Side-chain replacements in a nanobody against an HTH OST-type domain

The target was a bacterial HTH OST-type domain-containing protein.

Target sequence: MRKESIPVDLDIVNDIIKELFNKKDVIRTSDIIRQYCGGFYSNKGISAFRSFNAQFGKLLKRNEEFLGIHEVRAGVSEKDDLDHPTTTSEWEGSVS

Starting nanobody: EVQLVESGGGLVQAGGSLRLSCVASGIDLSDHFVAWYRQPPGNERDWVALIFKEWTEYADSVKGRFTVSRDNAKNTLYLQMNSLEPEDTATYYCWDDRSRIWGQGTLVTVSS

A model of the two together, with the target as the first chain:
């Protein structure tokens, strides 16, 4: 049996999201990954990061209501922590 | 101060096995991306394996032969290498994404 789950604790993710919104009105999946994992990396030469990043994004999307967020942009260009080009999604807080 | 120290390298015949260790100090490996890389003589450093908690991935050239694992109590990363081939000859390095540091490396030589 194949399991897709990455070992991510949504309560920790929620705390990270709250901290990021203290500083910005729009946050990126890549910023959440940086805080949670210590860095954000594209799949250049290492396809494992593509799978991890995609699963992390799906986790956020599936849990929008719990996390109090909604996606506002996809495919936003940026650079990873090794200066490689990549894309990410952007999120806003749901109205409180 | 953060240090990563690799050990367990040596000379082994093709088909043999070795287990490499990477002991970390000054940083906790349990919540970060941690990786093994290798540098064959005269070549660039290549990615071998990645671990984040219990999630692992491998370069295609080593899948099924190499296993990365971690002992959180000892703050140590392991690489079990089975069915070694001469093409696996390289200096093996561990890497931690949060500190962005490398270890000194441990040499693995696989003879035919």
């Amino acid at each position: 049996m194949r399991k897709e789950s990455i070992p991510v604790d949504l309560d920790i993710v929620n705390d990270i999201i709250k901290e990021l919104f203290n500083k910005k009105d729009v946050i990126r999946t890549s910023d959440i990954i940086r805080q949670y994992c210590g860095g954000f990396y594209s799949n250049k030469g290492i396809s494992a990061f593509r799978s991890f990043n995609a699963q992390f994004g799906k986790l956020l999307k599936r849990n929008e209501e719990f996390l109090g967020i909604h996606e506002v942009r996809a495919g936003v260009s940026e650079k990873d922590d090794l200066d490689h080009p990549t894309t990410t999604s952007e999120w806003e807080g749901s109205v409180s | 101060e953060v240090q990563l120290v690799e050990s367990g390298g040596g000379l082994v015949q093709a088909g043999g096995s070795l287990r490499l260790s990477c002991v970390a100090s000054g940083i906790d490996l349990s919540d970060h991306f941690v990786a093994w890389y290798r540098q064959p003589p005269g070549n660039e450093r290549d990615w071998v394996a990645l671990i984040f908690k219990e999630w692992t991935e491998y370069a295609d050239s080593v899948k099924g032969r190499f296993t990365v694992s971690r002992d959180n109590a000892k703050n140590t990363l392991y690489l079990q290498m089975n069915s070694l081939e001469p093409e696996d000859t390289a200096t093996y390095y561990c890497w931690d994404d949060r500190s962005r540091i490398w270890g000194q490396g441990t040499l693995v030589t696989v003879s035919s």

Every complex described here was modeled, and every binding outcome is a prediction rather than a measurement.

The first mutant had tyrosine in place of Phe33 and asparagine in place of Asp97, numbering the nanobody sequentially. Predicted binding was weaker than for the starting design, which remained the incumbent. Phe33 had nestled among the target's Cys37, Tyr41, Phe49 and Phe52, while Asp97 lay against target Gly38 and Tyr41. The mutant could not be placed reliably, but a hydroxyl may have been costly to bury in that largely nonpolar cluster.

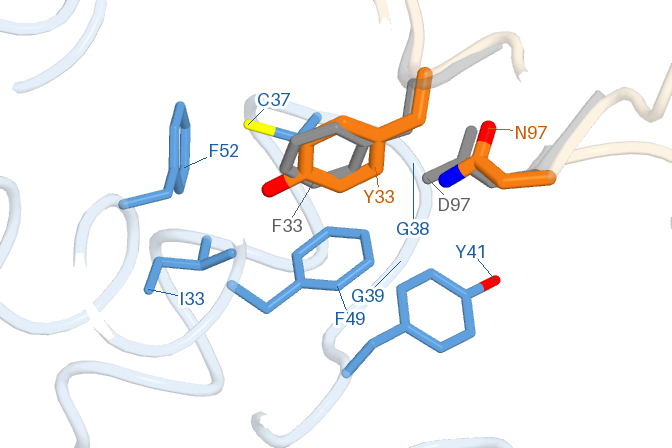
Tyrosine in place of Phe33 and asparagine in place of Asp97 near target Cys37, Tyr41 and Phe49, with old side chains gray, new ones orange and target residues blue. These views use one predicted model apiece and draw its polar contacts as dashes; the discussion ignores those that don't recur across predictions.

Tyrosine in place of both Phe33 and Leu50, with aspartate in place of Glu54, ranked far worse. Leu50 had rested on target Phe49, and Glu54 on target Pro7. No dependable arrangement emerged, so crowding by the two larger side chains was only a possibility.

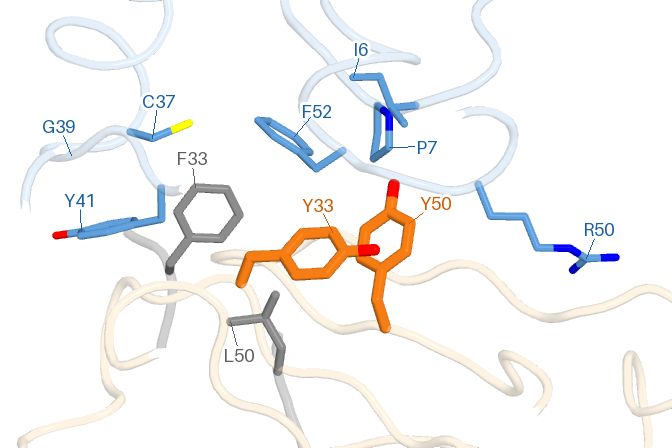
Tyrosine in place of Phe33 and Leu50, with target Cys37, Tyr41 and Phe52.

Threonine in place of Leu50 and lysine in place of Arg100 were predicted to weaken binding greatly. Arg100 had formed a salt bridge with target Asp81 and a hydrogen bond to target Tyr41. Lysine keeps the charge but lacks arginine's broad hydrogen-bonding group, and threonine offers less nonpolar surface than leucine. Either could have mattered, but the model was too uncertain to say.

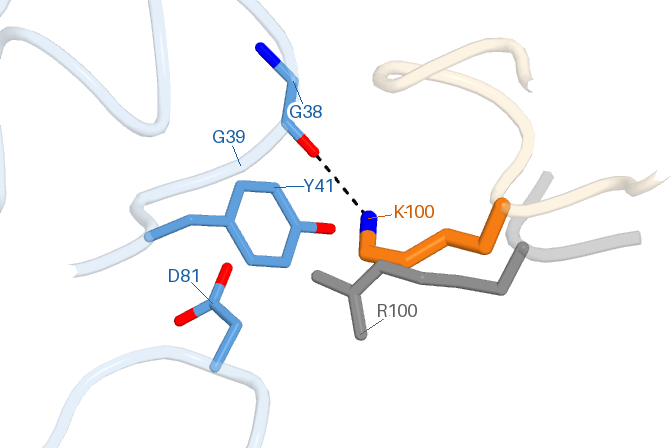
Lysine in place of Arg100, with target Tyr41 and Asp81.

With tyrosine in place of Phe33 and glutamate in place of Lys53, predicted binding was much weaker. Lys53 had hydrogen-bonded to the target's Tyr36 and the backbone of its Pro7. Glutamate cannot donate a hydrogen bond to a backbone carbonyl, a plausible cost, although the new contacts were unresolved.

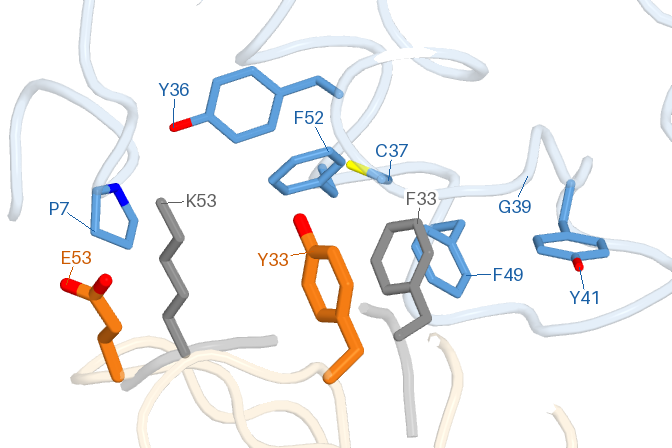
Tyrosine in place of Phe33 and glutamate in place of Lys53, with target Pro7, Tyr36 and Tyr41.

Arginine in place of His32 and phenylalanine in place of Asp97 ranked better, and this mutant became the incumbent. Position 32 only grazed target Cys37, before and after. In CDR3, Phe97 gave up aspartate's contact with target Gly38 and its backbone hydrogen bond to target Tyr41, but lay against the target's Tyr41, Phe49 and Leu82. The binder's Arg100 also reached Leu82, while its hydrogen bond to Tyr41 disappeared, as did binder Trp95's contact with that residue. Covering a hydrophobic patch with a ring probably outweighed these losses, though neither replacement was tested alone.

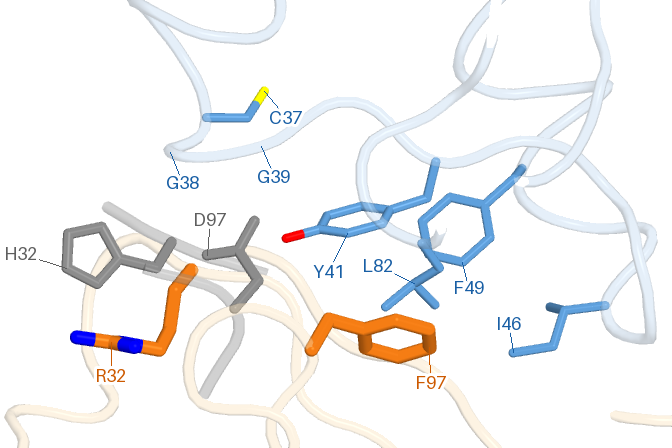
Phenylalanine in place of Asp97 and arginine in place of His32, with target Cys37, Tyr41, Phe49 and Leu82.

The next mutant had threonine in place of Leu50, isoleucine in place of Thr56 and tyrosine in place of Phe97, a combination expected to hurt. Thr50 merely brushed target Ala48 and Phe49, and position 56 made no lasting contact in either form. Tyr97 made a backbone hydrogen bond to target Tyr41 but lost Leu82, and binder Trp55 lost target Ile6. Thinner nonpolar packing was the likely cost.

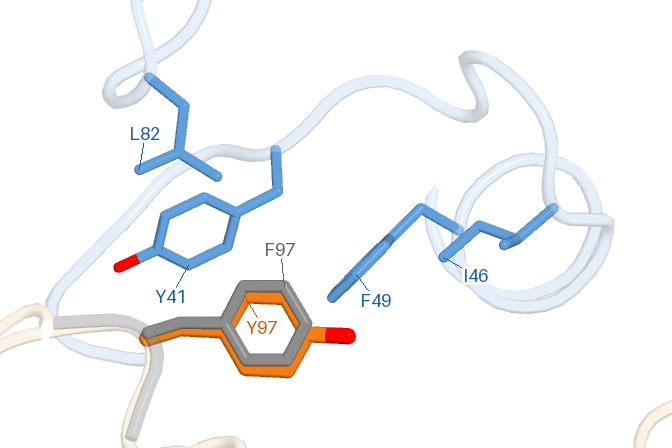
Tyrosine in place of Phe97, with target Tyr41, Phe49 and Leu82.

Histidine in place of the binder's Phe52 and valine in place of Phe97 ranked far worse. That CDR2 phenylalanine had touched the target's Pro7, Tyr36, Cys37 and Phe52, whereas histidine kept only Cys37, hydrogen-bonding to its backbone. Val97 fell short of target Leu82. The new polar bond apparently could not repay the lost packing.

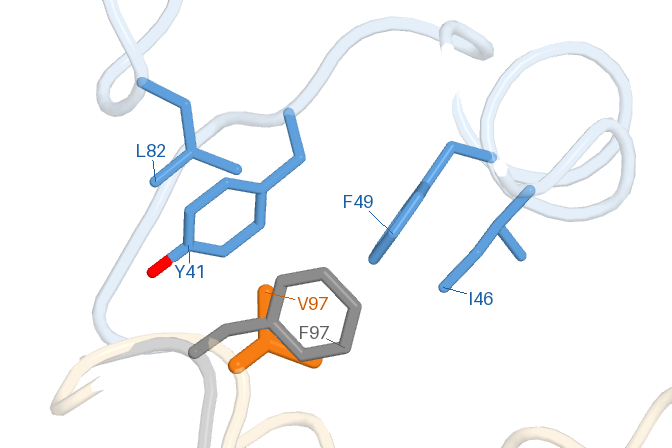
Valine in place of Phe97, with target Tyr41, Phe49 and Leu82.

A mutant with valine in place of Glu54, tyrosine in place of Trp55 and methionine in place of Phe97 was far inferior by the score. Val54 still met target Pro7, but Tyr55 lost target Ala48, and the Phe52 residues of the two chains parted. Met97 made a backbone hydrogen bond to target Tyr41 and exchanged target Leu82 for Ile46, leaving binder Trp95 to touch Leu82. A smaller ring and a flexible chain may have fitted less snugly than the aromatics they replaced.

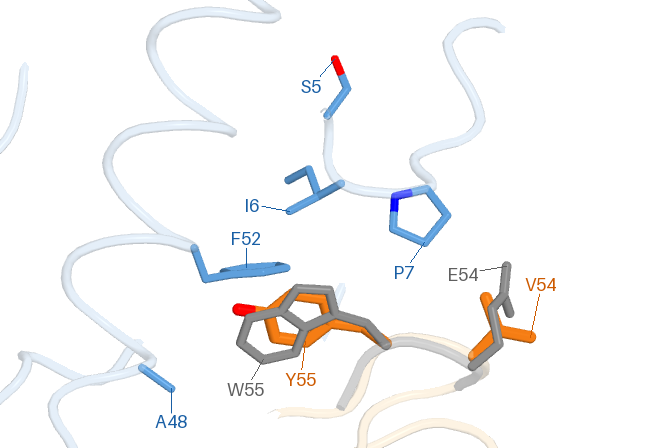
Tyrosine in place of Trp55 and valine in place of Glu54, with target Ile6, Pro7 and Ala48.

Methionine in place of Leu50 and leucine in place of Lys53 were predicted to weaken binding sharply. Met50 kept target Phe49 and added Ala48, while Leu53 lay on target Pro7, as lysine did in the incumbent. These contacts did not explain the decline.

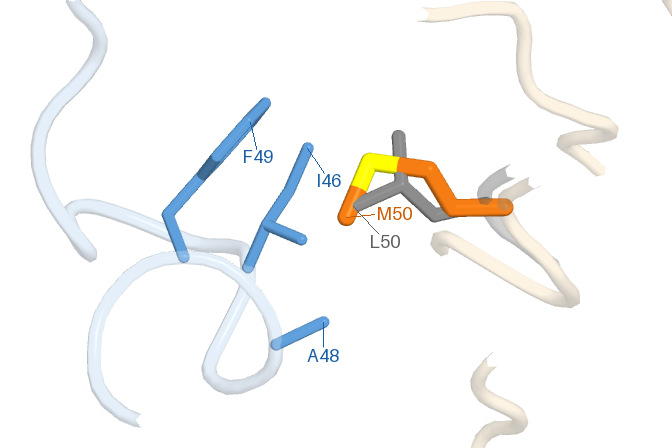
Methionine in place of Leu50, with target Ile46, Ala48 and Phe49.

With alanine in place of Asp31, serine in place of Glu54 and glutamine in place of Arg98, predicted binding was stronger, and all three were carried forward. Position 31 still only skimmed target Cys37, and Ser54 drew back from target Pro7. Gln98 settled against target Gly38, which arginine had scarcely reached. That closer fit, or the removal of charges from the rim of the interface, may have helped, but no single replacement could be credited.

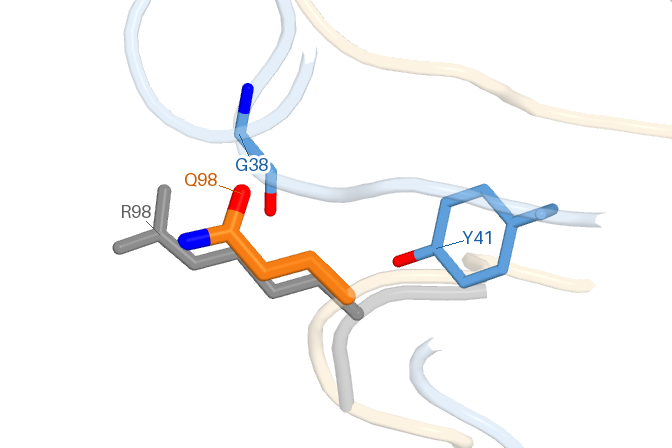
Glutamine in place of Arg98, with target Gly38 and Tyr41.

Leucine in place of binder Phe52, threonine in place of Trp55 and valine in place of Phe97 ranked far worse than the new incumbent. Trp55 had spanned the target's Ile6, Pro7, Ala48 and Phe52, and Phe97 had by now covered its Tyr41, Ile46, Phe49 and Leu82. No convincing complex was found, probably because removing three aromatic side chains stripped away too much packing surface.

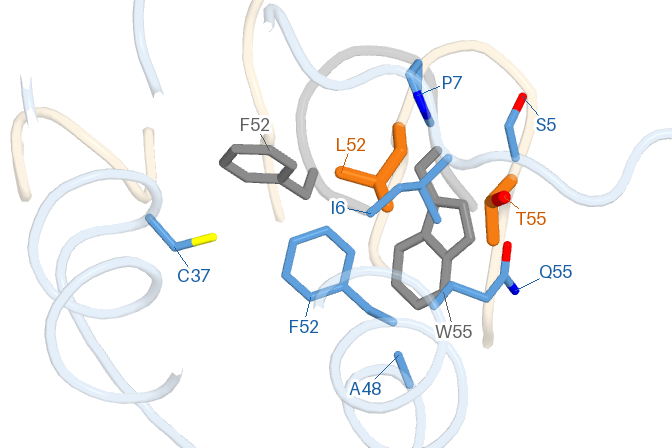
Threonine in place of Trp55 and leucine in place of binder Phe52, with target Ile6, Pro7 and Phe52.

Tyrosine in place of Phe33 and asparagine in place of Ser54 were expected to hurt considerably. Tyr33 kept phenylalanine's neighbors and Asn54 stayed at the fringe of target Pro7, but binder Phe97 lost target Leu82. So small a change in contacts again suggested a penalty for burying the hydroxyl.

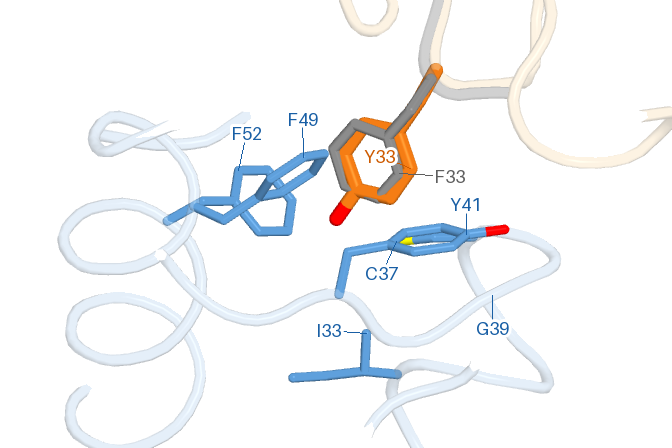
Tyrosine in place of Phe33, with target Cys37, Tyr41, Phe49 and Phe52.

Glutamate in place of Phe97 and tyrosine in place of Arg100 made predicted binding much weaker. Arg100 had hydrogen-bonded to the backbone of target Asp81 and leaned on target Leu82. The mutant's position was uncertain, but it presumably suffered from bringing a charge to the hydrophobic patch while removing a positive one near Asp81.

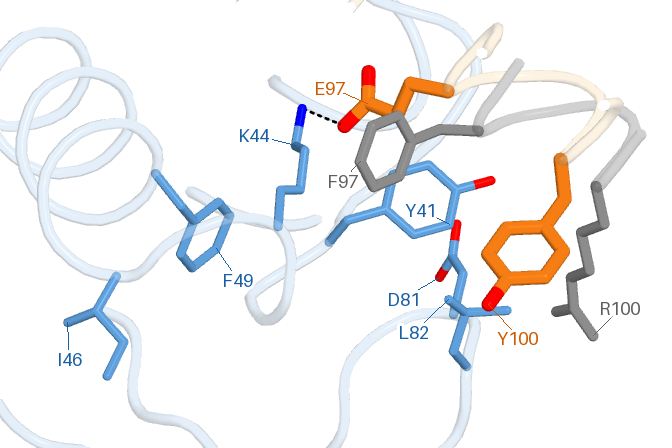
Glutamate in place of Phe97 and tyrosine in place of Arg100, with target Tyr41, Asp81 and Leu82.

Alanine in place of Leu50, paired with histidine in place of Phe97, was far inferior by the score. Both original residues had pressed on target Phe49. Short alanine and polar histidine would probably cover that ring poorly, although no trustworthy model showed this.

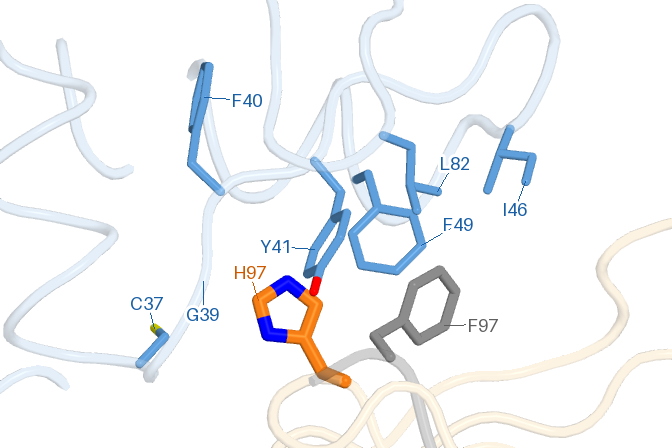
Histidine in place of Phe97, with target Tyr41, Ile46, Phe49 and Leu82.

Isoleucine in place of Leu50 and valine in place of Glu57 ranked worse. Ile50 kept target Phe49 and added Ile46, and Val57 stayed on target Ala48. However, the binder's framework Tyr37 lost Ile46, and its Lys53 lost a hydrogen bond to target Tyr36. Branching close to the backbone may have nudged the surrounding contacts apart.

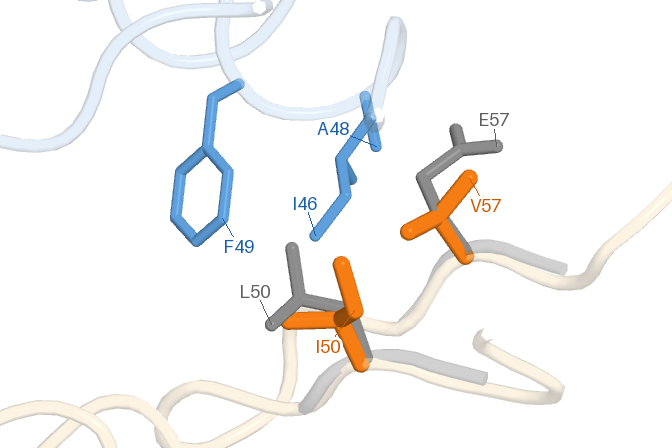
Isoleucine in place of Leu50 and valine in place of Glu57, with target Ile46, Ala48 and Phe49.

Tyrosine in place of Phe33 and threonine in place of Leu50 were predicted to weaken binding greatly. The complex could not be modeled with confidence, but both replacements put hydroxyls where plain hydrocarbon had met target Phe49, a likely mismatch.

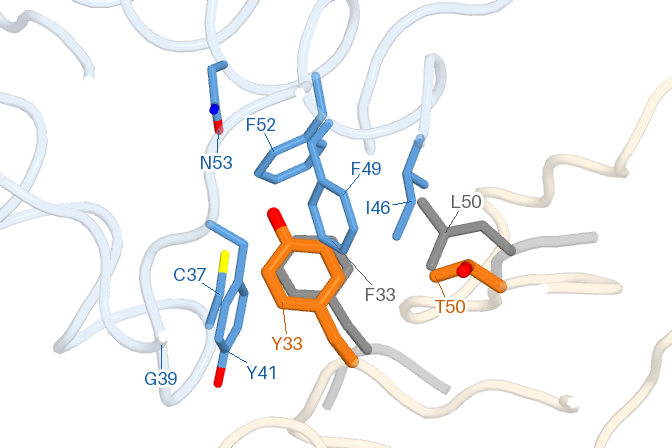
Tyrosine in place of Phe33 and threonine in place of Leu50, with target Cys37, Tyr41 and Phe49.

The best design overall carried Ala31, Arg32, Ser54, Phe97 and Gln98. It ranked far better than the start, and its interface was modeled with moderate confidence.

Final nanobody: EVQLVESGGGLVQAGGSLRLSCVASGIDLSARFVAWYRQPPGNERDWVALIFKSWTEYADSVKGRFTVSRDNAKNTLYLQMNSLEPEDTATYYCWDFQSRIWGQGTLVTVSS

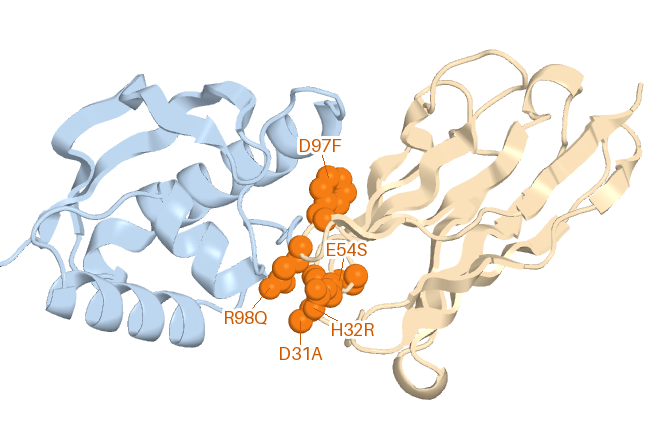
The final complex, with the target pale blue, the binder pale orange and side chains that differ from the start as orange spheres.

The predictions favored a binder that covered the target's nonpolar surface with closely fitted hydrophobic side chains. Binder Phe33, Leu50 and Phe97 surrounded target Phe49, with Phe97 extending to Leu82. The large rings of binder Phe52 and Trp55 covered target Pro7 and Phe52, and framework Tyr37 and Trp47 met target Ile46. Long hydrogen-bond donors, binder Lys53 and Arg100, reached target Tyr36 and the Asp81 backbone, respectively, while neutral residues suited binder positions 31, 54 and 98 as a set.

Because replacements always came in groups, the lesson for any one position remained an inference. With that caution, the predictions favored avoiding tyrosine at binder position 33, any of the tested alternatives to leucine at 50, smaller side chains at 52 and 55, and smaller, more flexible or more polar substitutes for phenylalanine at 97.